# Fitting a nanobody to a thioredoxin-like protein

The surface this nanobody covers is a patch of a thioredoxin-like protein from Bacillales where a helix lies beside a beta strand. It offers methionines and tyrosines to pack against, polar side chains, and backbone groups free to form hydrogen bonds.

Target sequence: MKPIRYMLLGFLAIIIFSGCSKSSKEFIEELKPQHSNYKLHLFYTDGSTPYNEMNEVQVFINSSPVFKDNITEMNGHDYSERLNKKLKKLGITTYPMYVLMNKDGVVYKSPYLSEMKSLIKQELKLN

Starting nanobody: EVQLVESGGGLVQAGGSLRLSCVASGITIENHAMAWYRQPPGNERDWVATIYGLFTFYADSVKGRFTVSRDNAKNTLYLQMNSLEPEDTATYYCWDEDNKIWGQGTLVTVSS

Residues are numbered sequentially along each chain, without an antibody numbering scheme. At the start, the binder's CDR2 loop supplies most of the contact: its Y52, L54, F55 and F57 lie against the patch, while its T56 pairs backbone to backbone with the target strand at M74 and G76. The structures here are predicted, and every verdict on binding is computed from them rather than measured. Each design is made from, and compared with, the best one so far, called the template.

1. Do G53E and F57Q together favour binding or disfavour it? Prediction: They strongly disfavour it. In the template, binder G53 only grazes target Q58, while binder F57 rests against target Y44, T49, M54 and G76. The variant cannot be placed reliably, so there are no new contacts to read, and either substitution could be responsible.

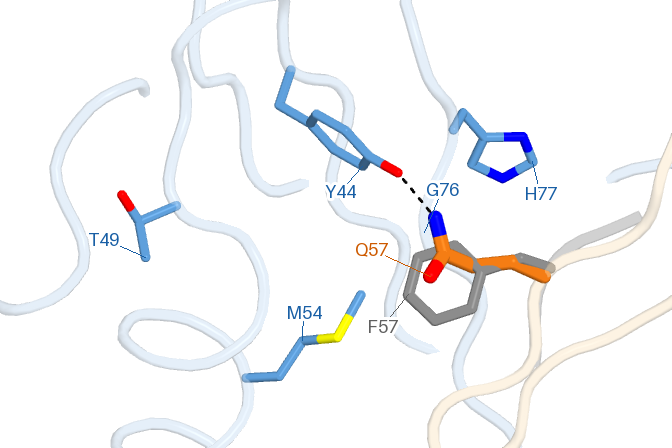
F57Q beside target Y44, T49, M54, G76 and H77, with the old side chain gray, the new one orange and target residues blue. Throughout, dashed lines are the polar contacts of just the one model drawn; the description keeps to bonds found in a majority of the models.

2. Would F55W be expected to raise or lower binding? Prediction: Raise it, most likely. Binder F55 sits between helix and strand, against target M54, V57, Q58, M74 and N75. Tryptophan keeps those partners, reaches target L42 and G76, and hydrogen-bonds to the backbone of target M54, although binder Y52 loses touch with that methionine. The larger ring, with its NH donor, probably fits this hollow better. This design becomes the template.

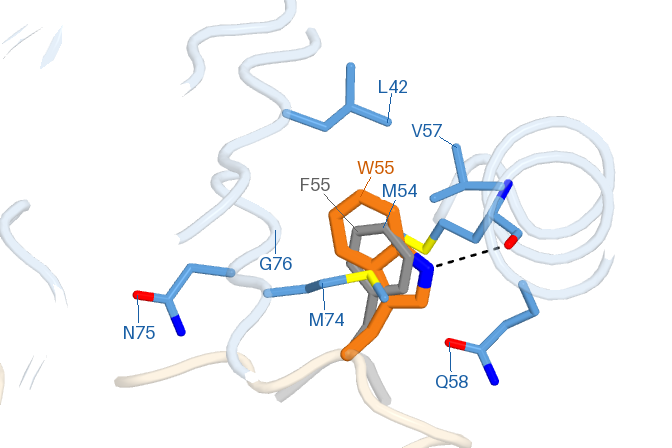
F55W among target L42, M54, V57, Q58, M74, N75 and G76.

3. Put plainly, do W55F and F57E help or harm binding? Prediction: They harm it. Phenylalanine gives up tryptophan's extra reach and hydrogen bond. Binder E57 trades packing against target T49 and M54 for hydrogen bonds to target Y44 and the D78 backbone. Undoing the previous gain could explain the decline, so glutamate's own effect is unclear.

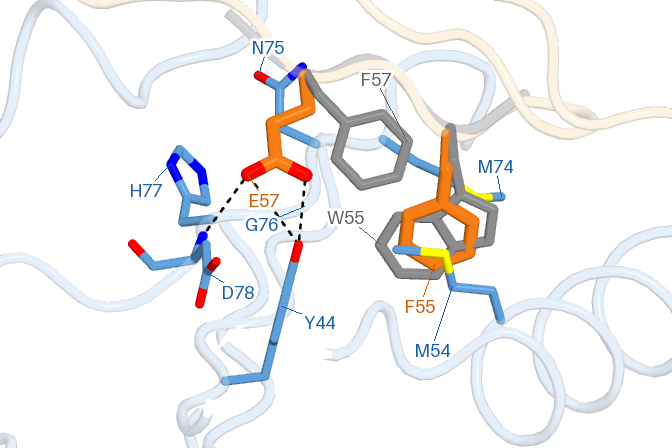
W55F and F57E with target Y44, M54, M74, N75, G76, H77 and D78.

4. Does T56S favour binding or disfavour it? Prediction: Neither, it seems. Serine keeps the backbone pairing with target M74 and G76 and the bonding to target N75. Threonine's methyl group and its side-chain hydrogen bond to the target M74 backbone appear dispensable. The template keeps T56.

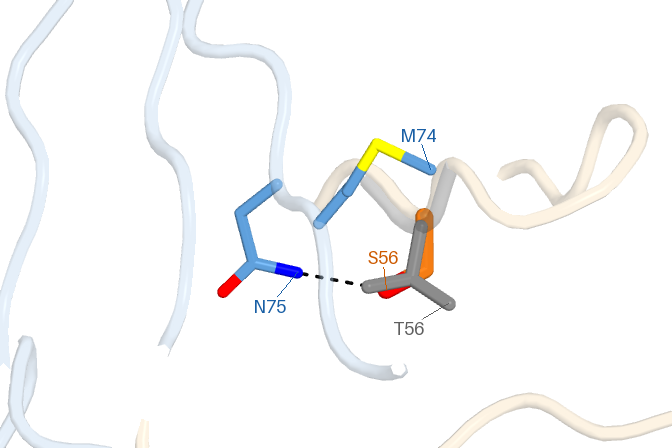
T56S beside target M74 and N75.

5. Relative to the template, should W55L raise or lower binding? Prediction: Lower it sharply, most likely. Without the tryptophan wedged between the target's helix and strand, no dependable binding arrangement emerges. Leucine is hydrophobic too, but both aromatic residues fare better, suggesting that the hollow needs a broad, flat ring.

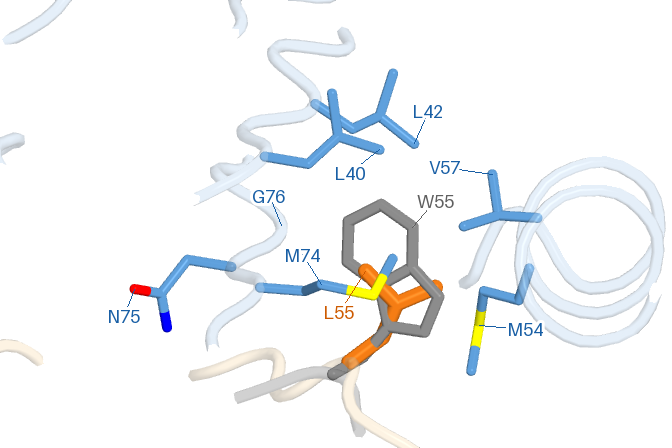
W55L among target L40, L42, M54, V57, M74, N75 and G76.

6. Do L54F and Y58F help or harm binding? Prediction: They harm it. Binder F54 keeps leucine's contacts, adds packing against target Q58, I61 and T72, and forms a backbone bond with target M74. Binder position 58 only brushes target N75 with either ring. Binder W55 loses contact with target Q58, but the contacts do not clearly explain the decline or assign it to either substitution.

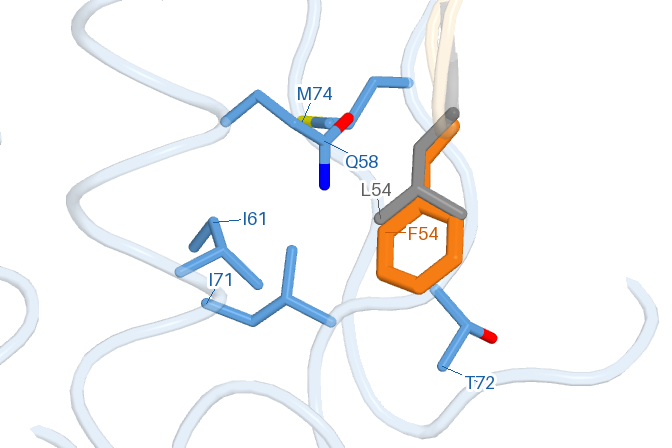
L54F near target Q58, I61, I71, T72 and M74.

7. Is binding favoured or disfavoured by W55L with T56V? Prediction: Heavily disfavoured. The binder loses both the ring in the hollow and the hydroxyl that bonds to the target strand, and its position becomes uncertain. W55L did similar damage alone, so this says little about valine.

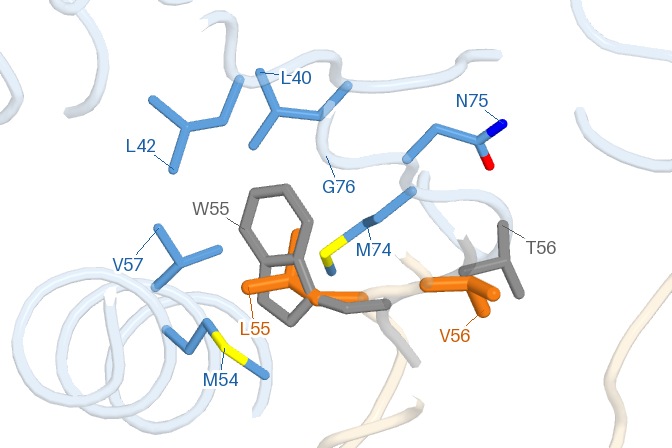
W55L and T56V with target L40, L42, M54, V57, M74, N75 and G76.

8. Would Y52W with W55L raise or lower binding? Prediction: Lower it greatly, most likely. In the template, binder Y52 lies against target Y51 and N55 and hydrogen-bonds to the latter. The variant yields no trustworthy complex. A tryptophan at binder position 52 apparently cannot replace the one removed from 55.

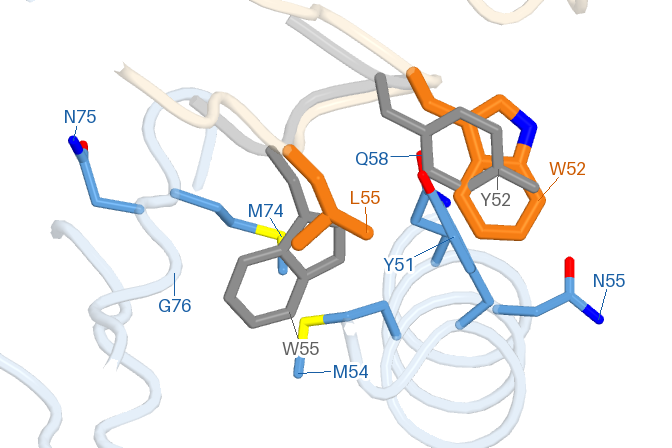
Y52W and W55L with target Y51, M54, N55, Q58, M74, N75 and G76.

9. In plain terms, does T56P help or harm binding? Prediction: It harms it. Threonine's hydrogen bonds to target M74, N75 and G76 vanish, leaving only a glancing touch. Proline has no backbone NH to donate, which probably breaks the strand pairing. Binder W55 and F57 also lose some packing, and a new bond from binder N31 to target N62 does not compensate.

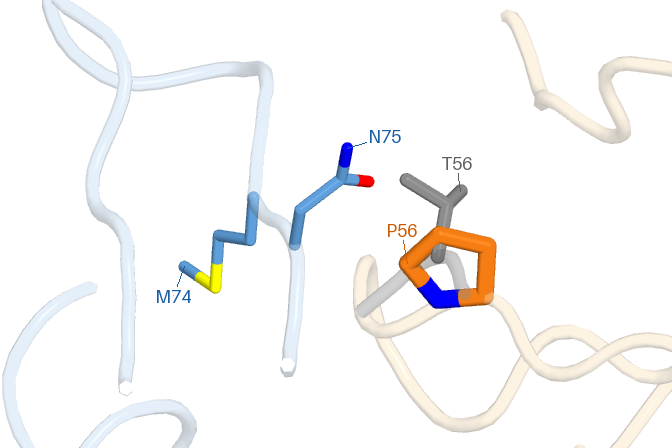
T56P beside target M74 and N75.

10. Does L54S favour or disfavour binding? Prediction: Apparently neither. Serine keeps the backbone hydrogen bond to target Q58 and exchanges leucine's contact with target M74 for a side-chain bond to that same glutamine, perhaps an even trade. Binder W55 loses its contact with target Q58 at no evident net cost. L54 stays.

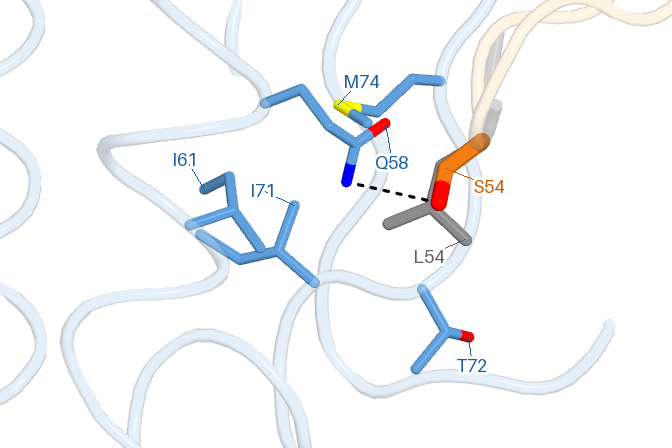
L54S near target Q58, I61, I71, T72 and M74.

11. Should T50R and F57Q together raise or lower binding? Prediction: Raise it, most likely. Binder T50 has no consistent partner, whereas arginine reaches target T49 with a hydrogen bond. Binder Q57 bonds to target Y44 and T49 while keeping phenylalanine's packing against target M54 and G76. Elsewhere, binder A33, Y52 and W55 gain contact with target Y51, M54 and L40, respectively. Polar side chains plausibly suit this hydroxyl-bearing corner, though neither substitution can be credited alone. Both enter the template.

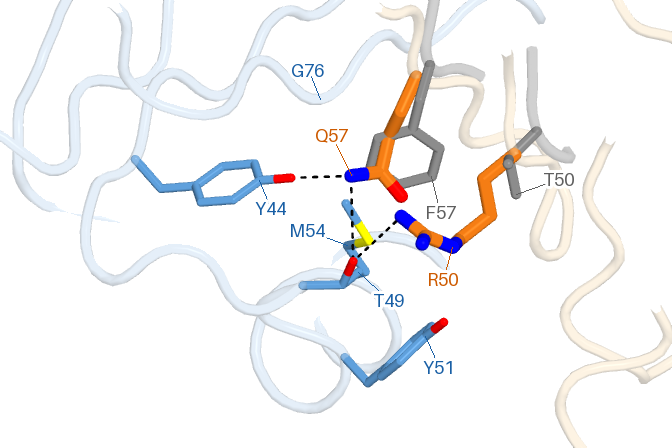
T50R and F57Q with target Y44, T49, Y51, M54 and G76.

12. Do W55R and T56D help binding or harm it? Prediction: They harm it severely. The template's ring packing and strand pairing give way to a complex too uncertain to interpret. Burying arginine's charge among target L40, L42 and M74 would probably be costly, but the aspartate may contribute too.

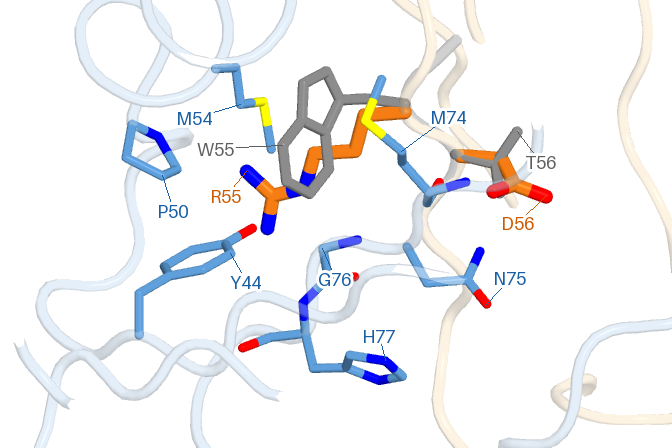
W55R and T56D, laid onto the earlier design's pose, with target Y44, P50, M54, M74, N75, G76 and H77.

13. Do R50K and T56S favour binding or disfavour it? Prediction: Neither, it seems. Lysine preserves arginine's hydrogen bond to target T49 and adds one to target Y51, while serine again maintains the strand pairing. Either long, positively charged donor seems acceptable at binder position 50. The template is unchanged.

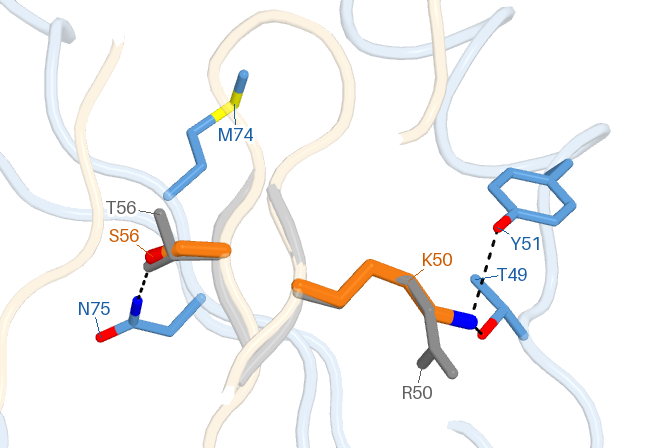
R50K and T56S with target T49, Y51, M74 and N75.

14. Would N31E be expected to raise or lower binding? Prediction: Neither; binding likely stays about the same. This binder CDR1 position makes no lasting contact as either asparagine or glutamate, so the added charge probably has little to act on. N31 stays.

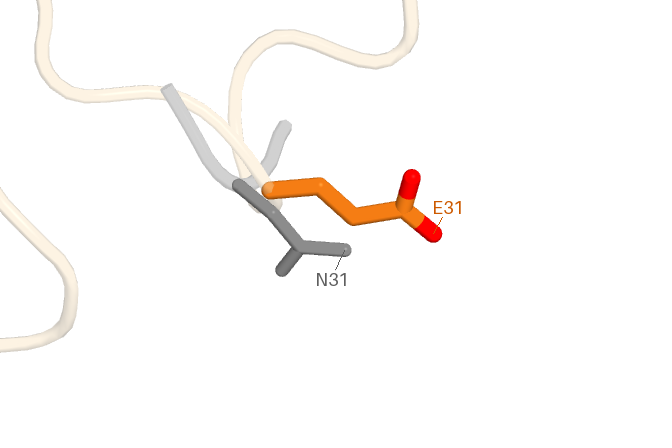
N31E, with no target residue close enough to be drawn.

15. Does combining W55F with Q57F help or harm binding? Prediction: It harms it. Binder position 55 loses target L40, L42, Q58 and G76, along with its bond to the target M54 backbone. At binder position 57, packing replaces the hydrogen bonds to target Y44 and T49. The result agrees with the earlier preference for tryptophan, though each substitution's share is unknown.

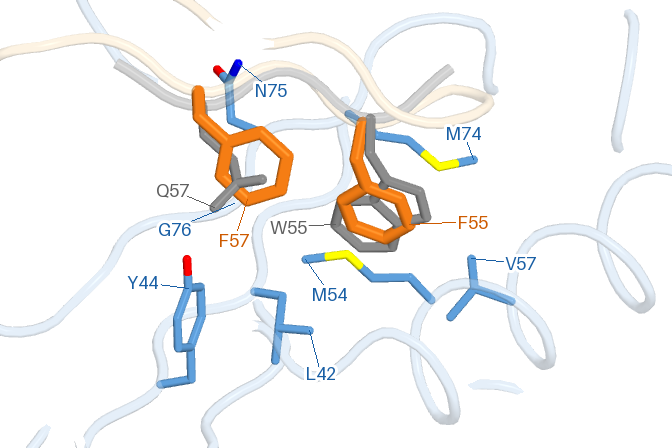
W55F and Q57F with target L42, Y44, M54, V57, M74, N75 and G76.

16. Does Y52E favour binding or disfavour it? Prediction: Seemingly neither. Tyrosine lies against target Y51 and M54, while glutamate merely skims target Q58. Among other shifts, binder R50 loses its bond to target T49 but settles against target Y51, and binder L54 gains packing against target Q58. These adjustments may offset the missing ring. The template keeps Y52.

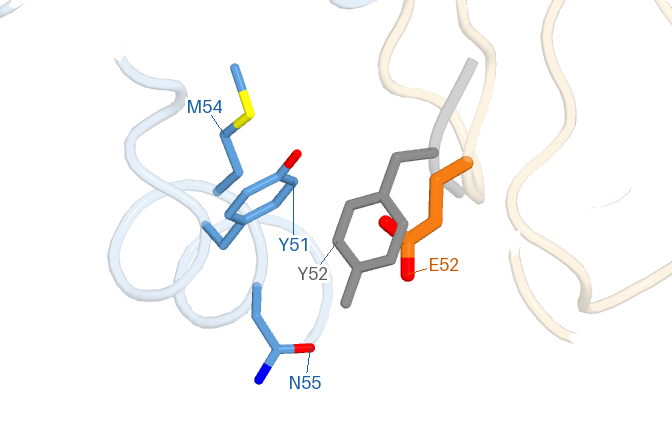
Y52E near target Y51, M54 and N55.

17. Relative to the template, would T56V raise or lower binding? Prediction: Raise it, most likely. Valine swaps threonine's hydroxyl for a methyl group. It keeps the backbone pairing with target M74 and G76, and packs against target N75 instead of hydrogen-bonding to it. Binder R50 also gains packing against target Y51. Valine's branched shape suits strands, and it may help to have no hydroxyl to strip of water. V56 joins the template.

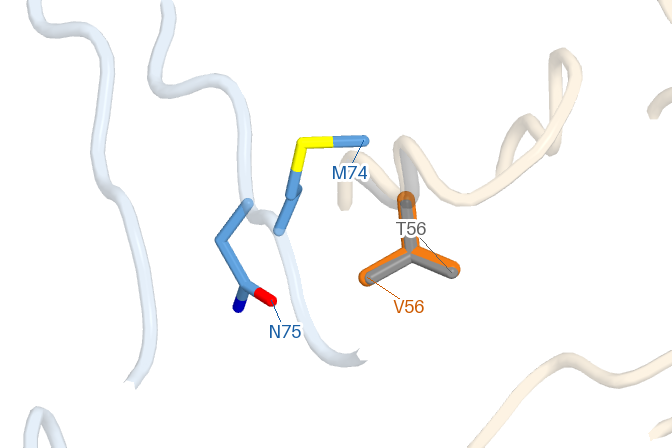
T56V beside target M74 and N75.

18. Put plainly, does R50Y help or harm binding? Prediction: It harms it badly. Tyrosine still touches target T49 and Y51 but loses arginine's hydrogen bonds to them. The bonds from binder Q57 to target T49 and from binder E97 to target Y51 disappear too. Since small threonine and flexible lysine are both accommodated here in earlier designs, the rigid ring may be disrupting its polar neighbours.

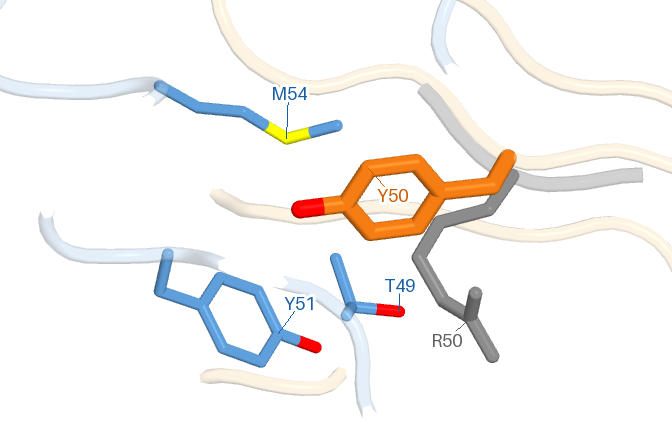
R50Y near target T49, Y51 and M54.

19. Does N99T favour binding or disfavour it? Prediction: Neither, it seems. This binder CDR3 residue has no stable partner on the target before or after, which probably explains the indifference. N99 stays.

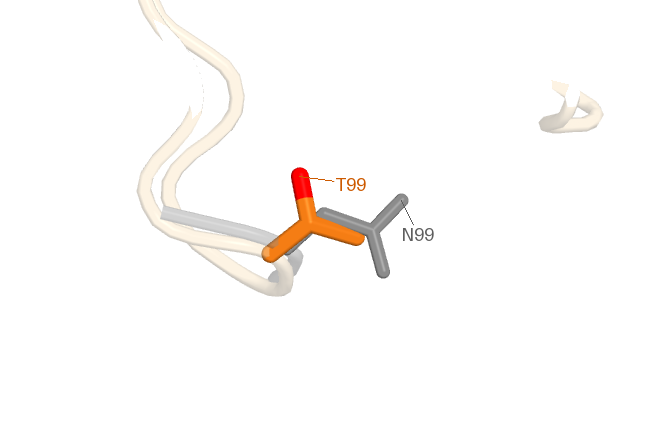
N99T, with no target residue near enough to be drawn.

The best design overall is design 17, carrying T50R, F55W, T56V and F57Q. Its predicted binding is far better than the starting nanobody's, with moderate confidence in the modelled interface.

Final nanobody: EVQLVESGGGLVQAGGSLRLSCVASGITIENHAMAWYRQPPGNERDWVARIYGLWVQYADSVKGRFTVSRDNAKNTLYLQMNSLEPEDTATYYCWDEDNKIWGQGTLVTVSS

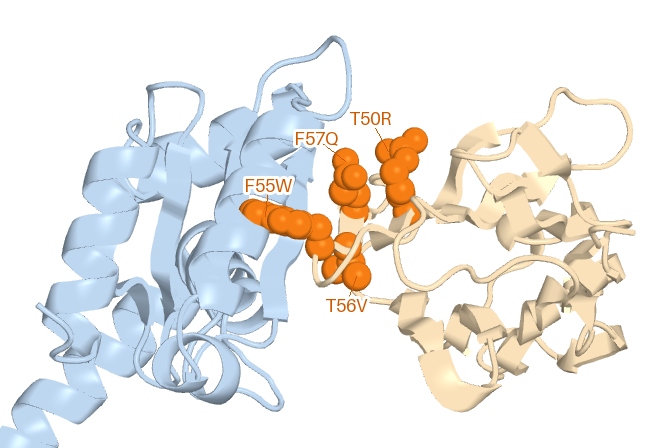
The whole final complex, with the target pale blue, the binder pale orange and side chains that differ from the start as orange spheres.

So what does this target want from a binder? The predictions favour an interface carried by CDR2, with a large aromatic residue at binder position 55. Tryptophan does best of those tried, filling the hollow lined by target L40, L42, M54, V57 and M74 while bonding to the helix backbone. Binder position 56 needs a backbone that can pair with target M74 and G76, and valine is preferred to threonine or serine.

Facing target Y44, T49 and Y51, the predictions favour a polar combination: arginine or lysine at binder position 50 with glutamine at 57. Binder positions 52 and 54 tolerate the polar replacements tried, and the substitutions at 31 and 99 make little difference.

The binder residues to avoid are leucine at 55, proline at 56 and tyrosine at 50. The pairs G53E with F57Q, L54F with Y58F, and W55R with T56D also lower predicted binding, although no single member is isolated as the cause.